# A nanobody against a RelE/ParE family toxin

The starting design was a 117-residue nanobody whose three binding loops, CDR1 to CDR3, sat across a helical face of its target, a RelE/ParE family toxin from an Azospirillum type II toxin-antitoxin system. Every structure and effect on binding described here came from computation, not experiment.

Target sequence: MARLELTAAAEADLEQIGDYIAHENPLAAVRLVLDIREHCRKIAKVPGIGRPRPDLGTCLRSLALPPYVIVYCHTEPDRVVVIRIIHGARDLSRLIQE

Starting binder: EVQLVESGGGLVQPGGSLRLSCVGSGRYFDLYGIGWYRQAPGQEPEFLARITLSGTENYADSVKGRFTISRDLAKSTVYLQMDYLKPEDTAVYYCNAYRTARREEAWGQGTQVTVSS

Structure prediction before any mutation:
């Protein structure tokens, strides 16, 4: 199982996702955060689970959790870094470069 | 507004263990990162451990291997398990709710831990 890390941007993404949902339904926000965490753990167990995204950058992969996409990189034999967690309708190339 | 209450402090002998609890109130508590700090009289506050919203844990070197942070979202509670306690661990322990992207923080009132023979 790879070591799982989130960048500061990915942590902020998760906070913003939770906040957006919590305005209407705080319990739903918590459930979504838990589901995203579980998907990140799946990535740590099987780093190859997401599809390659060379269009987004070297070493990048993505795993869908509709309507969100988890963008991550598997570096070194046992390290997974989640780069961003983004709503899938947005332009991922632009958001990742920002 | 997020409010925090620490509990579980007390008097313990050297080599003993305690588990501190940080119980949050307010609908958004479970959406904050949570940290533990301590302050002994006449000293600066010391960071001990944090758990992020994603569940990532970070520890200060001074407590790594002895202290363990954990989170139970169903109970809106974060724990600090403290093992192999030493007299220098004597302090008031505080939990803190924080945001990675913002400077907003909330603090508890603190719980006293005293390690003495």
């Amino acid at each position: 199982m790879a070591r799982l890390e989130l960048t500061a941007a990915a942590e902020a993404d998760l906070e913003q996702i939770g906040d957006y949902i919590a305005h209407e339904n705080p319990l739903a926000a918590v459930r979504l955060v838990l589901d995203i965490r579980e998907h990140c753990r799946k990535i740590a167990k099987v780093p190859g689970i997401g599809r390659p995204r060379p269009d987004l950058g070297t070493c990048l992969r993505s795993l869908a959790l509709p309507p969100y996409v988890i963008v991550y990189c598997h570096t070194e034999p046992d390290r997974v870094v989640v780069i961003r967690i983004i709503h899938g309708a947005r332009d991922l190339s632009r958001l990742i470069q920002e | 507004e997020v409010q925090l209450v620490e509990s579980g402090g007390g008097l313990v002998q050297p080599g003993g263990s305690l588990r501190l609890s940080c119980v949050g109130s307010g609908r958004y508590f479970d959406l904050y990162g949570i940290g533990w700090y301590r302050q002994a009289p006449g000293q600066e506050p010391e960071f001990l451990a944090r758990i992020t919203l994603s569940g990532t844990e970070n520890y200060a070197d001074s407590v790594k291997g002895r202290f363990t942070i954990s989170r139970d979202l169903a109970k809106s509670t974060v724990y600090l398990q403290m093992d192999y306690l030493k007299p220098e661990d004597t302090a008031v322990y505080y939990c803190n709710a924080y945001r990675t992207a913002r400077r907003e923080e909330a603090w508890g009132q603190g719980t006293q831990v005293t390690v003495s023979s």

Numbering is sequential along each chain and follows no antibody scheme. In CDR1, Y28 rested on target A22, D30 on target V30, and L31 on target G18, A29 and V30. In CDR2, L53 lay against target L14, E15 and V33, while T52 and S54 hydrogen-bonded to target E11. In CDR3, R99 formed a salt bridge with target D19, and T100 and A101 hydrogen-bonded to target E15.

## CDR2 and its neighbouring loops

The L53I, S54E and R102L mutant was predicted to bind far less tightly than the starting design, which remained the reference, meaning the best design so far. Binder L53 and S54 had both engaged the target, whereas R102 had made no steady contact. The mutant could not be placed reliably, so no single mutation could be blamed.

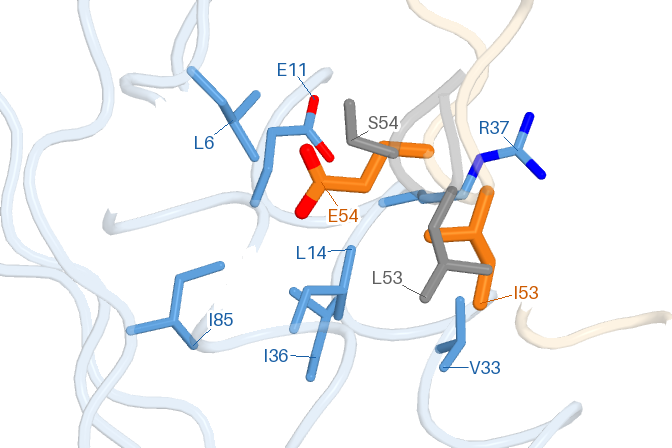
S54E and L53I are laid onto the earlier pose near target E11, L14, V33 and R37, with old side chains gray, new ones orange and target residues blue. Here and below, any dashes link polar atoms that lie close in one sampled model; the text follows the consensus of the predictions, so the two can differ.

With Y28F, L53A and G55Y, modelled binding was much looser. The mutations removed a hydroxyl from CDR1, trimmed a well-packed leucine, and put a ring where glycine had only grazed target R37. Lost packing or crowding could have been responsible, but no dependable pose emerged to distinguish them.

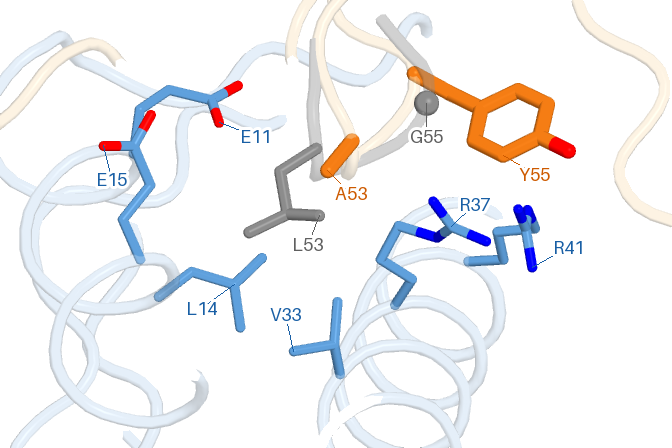
L53A and G55Y are shown with target L14, E15, V33 and R37.

Y28T with S54E gave a stronger predicted binder, which became the reference. The pose shifted: binder T28 met target D19 instead of A22, and binder E54 formed a salt bridge with target R37, a natural partner for a carboxylate. Binder T52 left target E11, binder L53 lost target L14 and gained L34, and binder R27 and L31 reached target H23 and V33, respectively. The gain may have reflected this whole rearrangement.

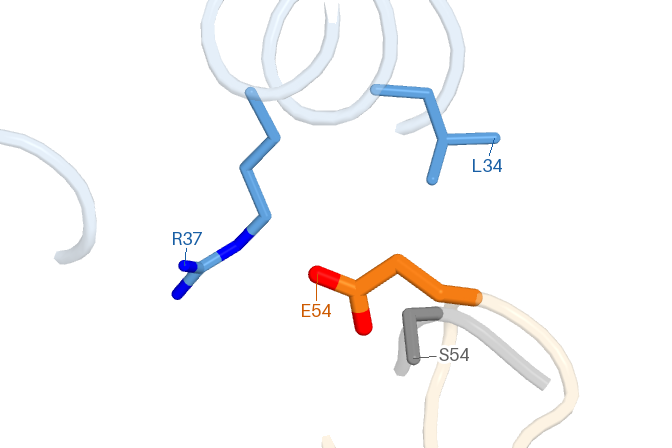
S54E is shown beside target L34 and R37, with the old binder laid onto the new pose.

## CDR1 and CDR3 around target G18 and D19

The L31F and R99W mutant was expected to bind far less tightly than the new reference, and had no reliable pose. Binder L31 had fitted against nonpolar target G18, A29, V30 and V33, while binder R99 paired with target E15 and D19. Phenylalanine may have been too bulky, and tryptophan could not replace arginine's charge.

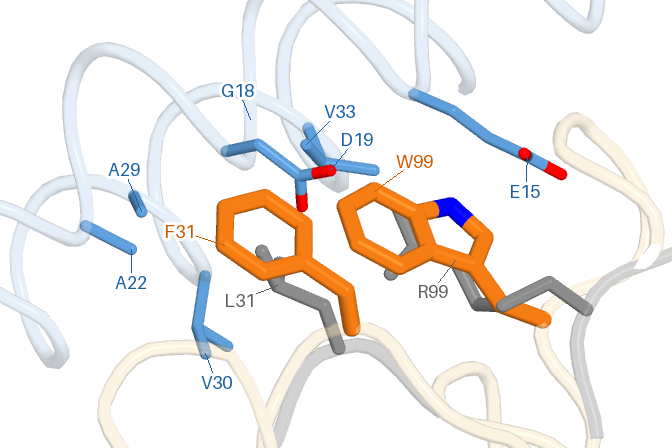
L31F and R99W are laid onto the earlier pose near target E15, G18, D19 and V30.

For R99Y with T100Y, computed binding was much looser and the placement uncertain. Binder T100 had only brushed target E15 since the shift, so it had little contact to lose. Removing the salt bridges of binder R99 was a plausible cause, although the added rings could also have crowded the helix.

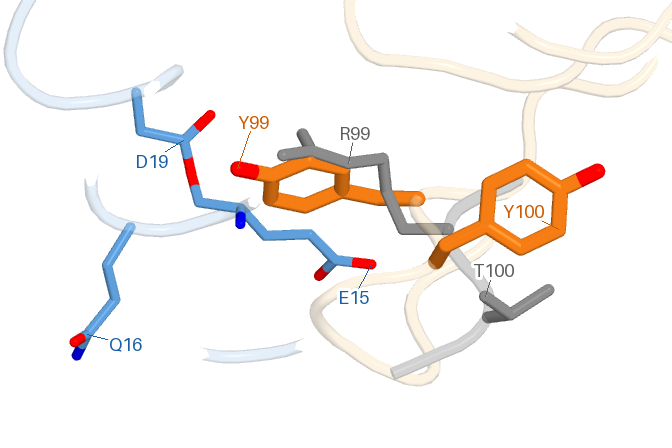
R99Y and T100Y are laid onto the earlier pose beside target E15, Q16 and D19.

D30H, L31A and T100V left a far weaker predicted binder with no trustworthy pose. Binder D30 and T100 had lain at the fringe of the interface, so suspicion fell on shortening L31, the most closely packed of the three.

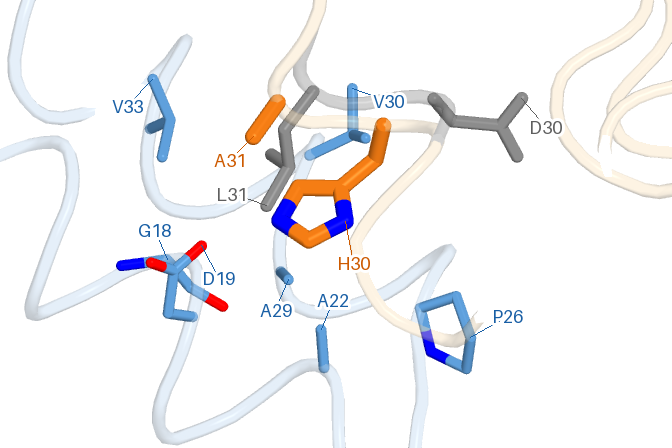
L31A and D30H are shown with target G18, P26, A29 and V30.

The single mutant L31A was also predicted to bind far less tightly, and could not be placed with confidence. This mutation alone was therefore enough for a large loss. Alanine's methyl group probably could not reach across the nonpolar patch that leucine had covered.

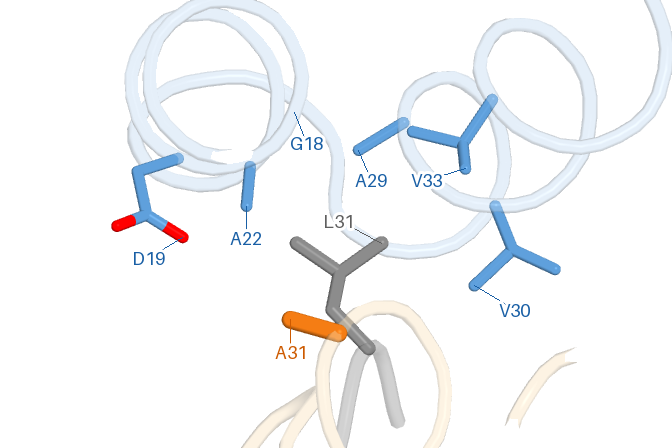
L31A is laid onto the earlier pose near target G18, A29, V30 and V33.

With L31H, modelled binding was again much looser, without a dependable pose. Histidine kept roughly the bulk of leucine, which suggested that size was not sufficient. Its flat, polar ring would likely find few hydrogen-bond partners among glycine, alanine and valines.

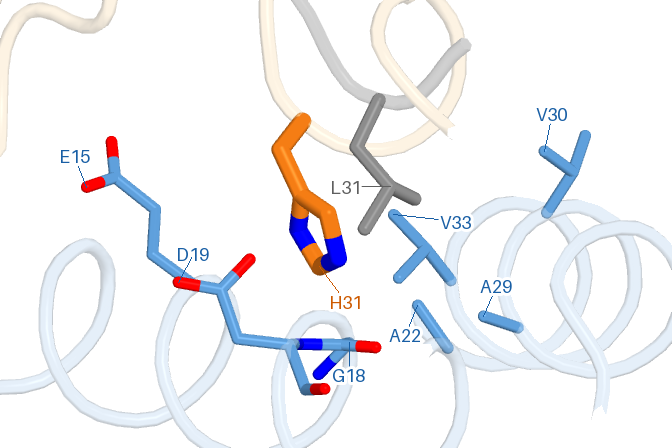
L31H is overlaid on the earlier pose beside target G18, A29, V30 and V33.

L31R made the nanobody a far weaker predicted binder, its position unresolved. Although acidic target D19 lay nearby, the surface that leucine had touched was uncharged, and burying a charge there would probably be costly. Together, the single mutants pointed to a need for a medium-sized hydrophobic side chain.

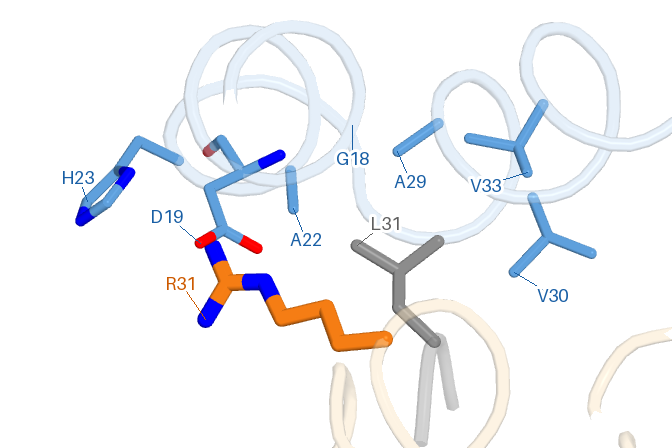
L31R is laid onto the earlier pose among target G18, D19, A29 and V30.

## Loop contacts near target A12 and H23

The R27T and A101K mutant was computed to bind far less tightly than the reference. Binder R27 had rested on target H23 and P26 and hydrogen-bonded to the H23 backbone, while binder A101 sat against target E11, A12 and E15. Threonine may have been too short or lysine too long, but there was no reliable pose to check.

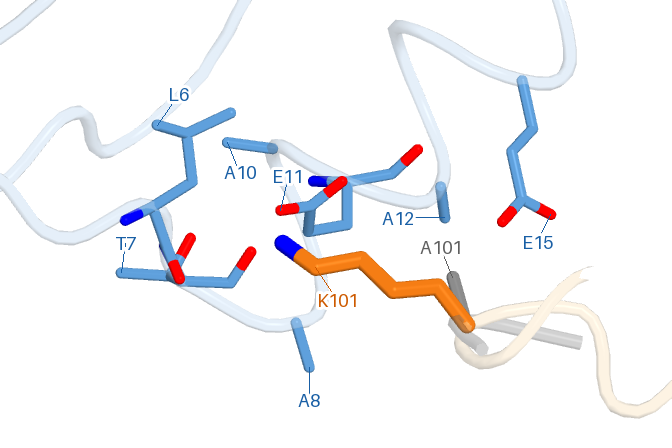
A101K is laid onto the earlier pose near target A8, E11, A12 and E15.

With L53I and A101M, predicted binding was looser. Binder I53 kept target V30 and L34 but lost V33. Binder M101 retained alanine's contacts, including the backbone hydrogen bond to target E15, and added target A8. Reaching more of the target did not ensure a gain, and the two mutations' effects could not be separated.

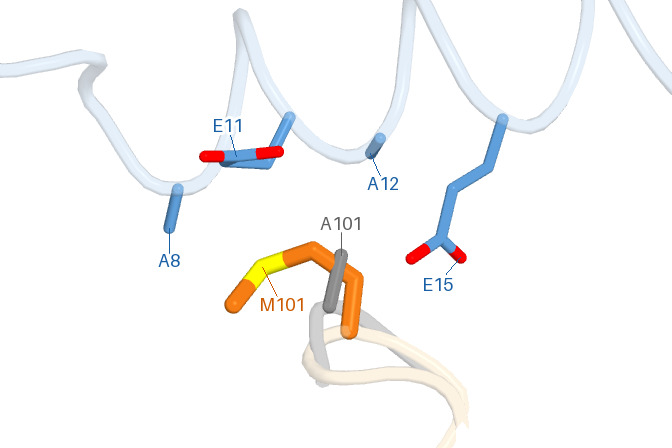
A101M is shown against target A8, E11, A12 and E15.

R27W, R99K and A101P produced a much weaker binder in the model, with no convincing placement. Tryptophan replaced the arginine that had bonded to target H23, and lysine kept the charge but not the forked head that had served target E15 and D19. Proline lacks a backbone NH and may have broken the hydrogen bond to target E15. Any of these could have mattered.

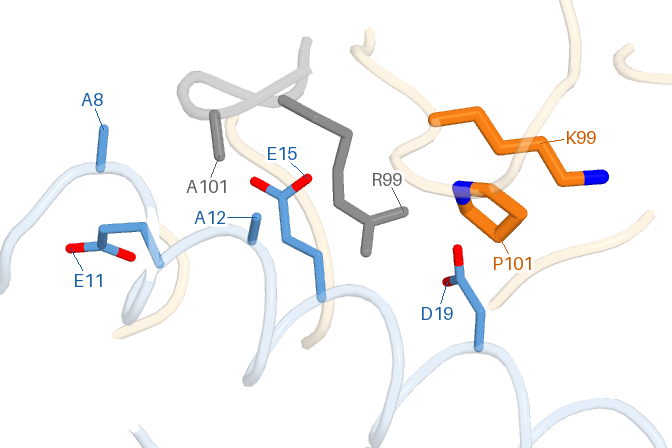
A101P and R99K are laid onto the earlier pose beside target A12, E15 and D19.

The A101G mutant was predicted to bind more tightly and became the reference. Glycine gave up alanine's packing but kept the backbone hydrogen bond to target E15, and neighbouring binder R102 gained contact with target A12. Removing the methyl group may have let the loop settle more comfortably along the helix.

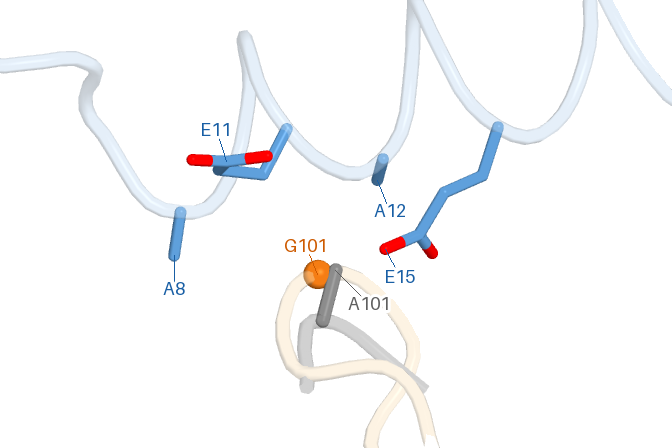
A101G is shown with target A8, E11, A12 and E15.

## Across the three loops

With T28A, computed binding was far looser and no reliable pose was found. Binder T28 had leaned on target D19, and alanine lacks both its hydroxyl and its branching. That modest contact did not readily explain so large a loss.

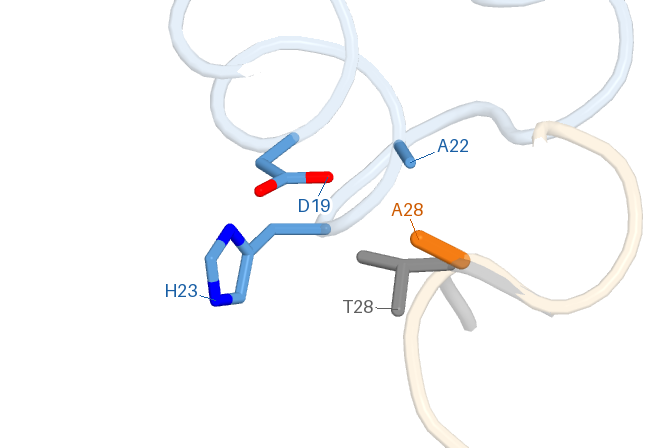
T28A is shown near target D19, A22 and H23.

D30L, L53I and R102L together made a stronger predicted binder, and all three were carried into the reference. Where aspartate had only skimmed target V30, binder L30 covered target L27 and V30, a suitably nonpolar surface. Binder I53 kept only target V33, and binder E54 gained a salt bridge with target R41. Binder L102 lost arginine's salt bridge with target D19, but lay along target A12, E15 and Q16 and kept the backbone hydrogen bond to E15. Added hydrophobic packing probably helped, though no mutation was isolated. L53I and R102L had earlier appeared in a much poorer mutant, so a group's result need not condemn its members.

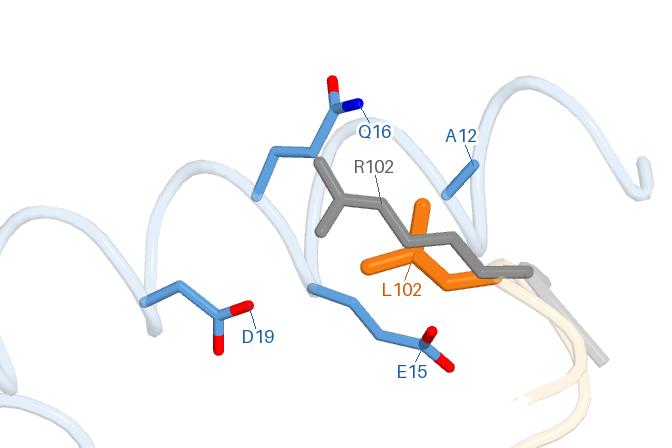
R102L is shown beside target A12, E15, Q16 and D19.

The T28I, E54D and T100K mutant was expected to bind about as tightly as the reference, and was not kept. Binder I28 still touched target D19, and binder K100 formed a salt bridge with target E11. The shorter binder D54 kept target L34 but lost R37 and R41. Among other adjustments, binder L30 lost its packing, and binder E104 no longer lay close to like-charged target D19. Gains and losses may have cancelled.

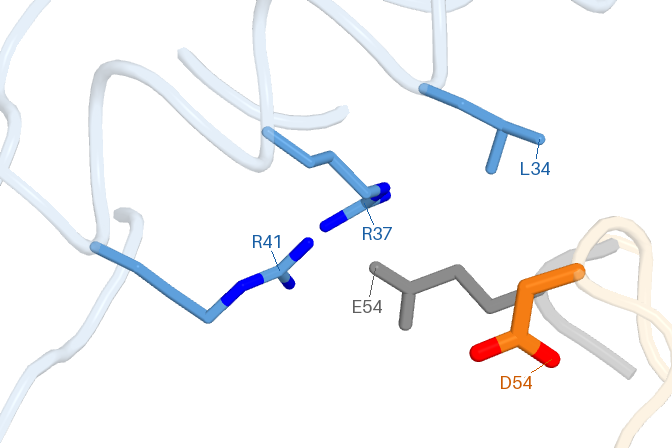
E54D is shown with target L34, R37 and R41.

With L31H, R99H and G101Y, modelled binding was far looser and the pose uncertain. L31H had already been damaging alone. In addition, a mostly neutral histidine would poorly replace arginine's salt bridges to target E15 and D19, and tyrosine may have crowded the backbone's approach to target E15.

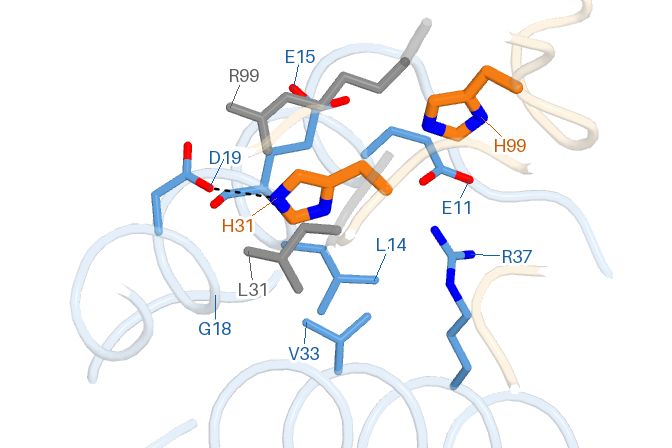
L31H and R99H are laid onto the earlier pose near target E15, G18, D19 and V33.

## What this target wants from a binder

The best design carried Y28T, D30L, L53I, S54E, A101G and R102L. It was predicted to bind far better than the start, with a confidently modelled interface.

Final binder: EVQLVESGGGLVQPGGSLRLSCVGSGRTFLLYGIGWYRQAPGQEPEFLARITIEGTENYADSVKGRFTISRDLAKSTVYLQMDYLKPEDTAVYYCNAYRTGLREEAWGQGTQVTVSS

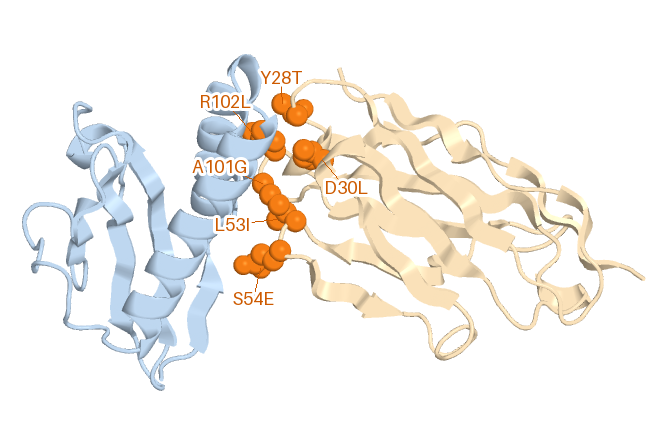
The whole final complex is shown with the target pale blue, the binder pale orange and the side chains that differ from the start as orange spheres.

In CDR1, the predictions favored leucine at binder position 31, against target G18, A29 and V30, and threonine over alanine at binder position 28. In CDR3, they favored glycine at 101, with the backbones of 101 and 102 hydrogen-bonding to target E15.

Other preferences rested on combined mutations and were less certain: binder R99 against target E15 and D19, binder R27 beside target H23, binder E54 near target R37 and R41, and aliphatic side chains at binder positions 30, 53 and 102.

The predictions argued most directly against small, polar or charged replacements for binder L31. They also suggested avoiding the loss of binder R99, and keeping bulky residues and proline out of binder position 101.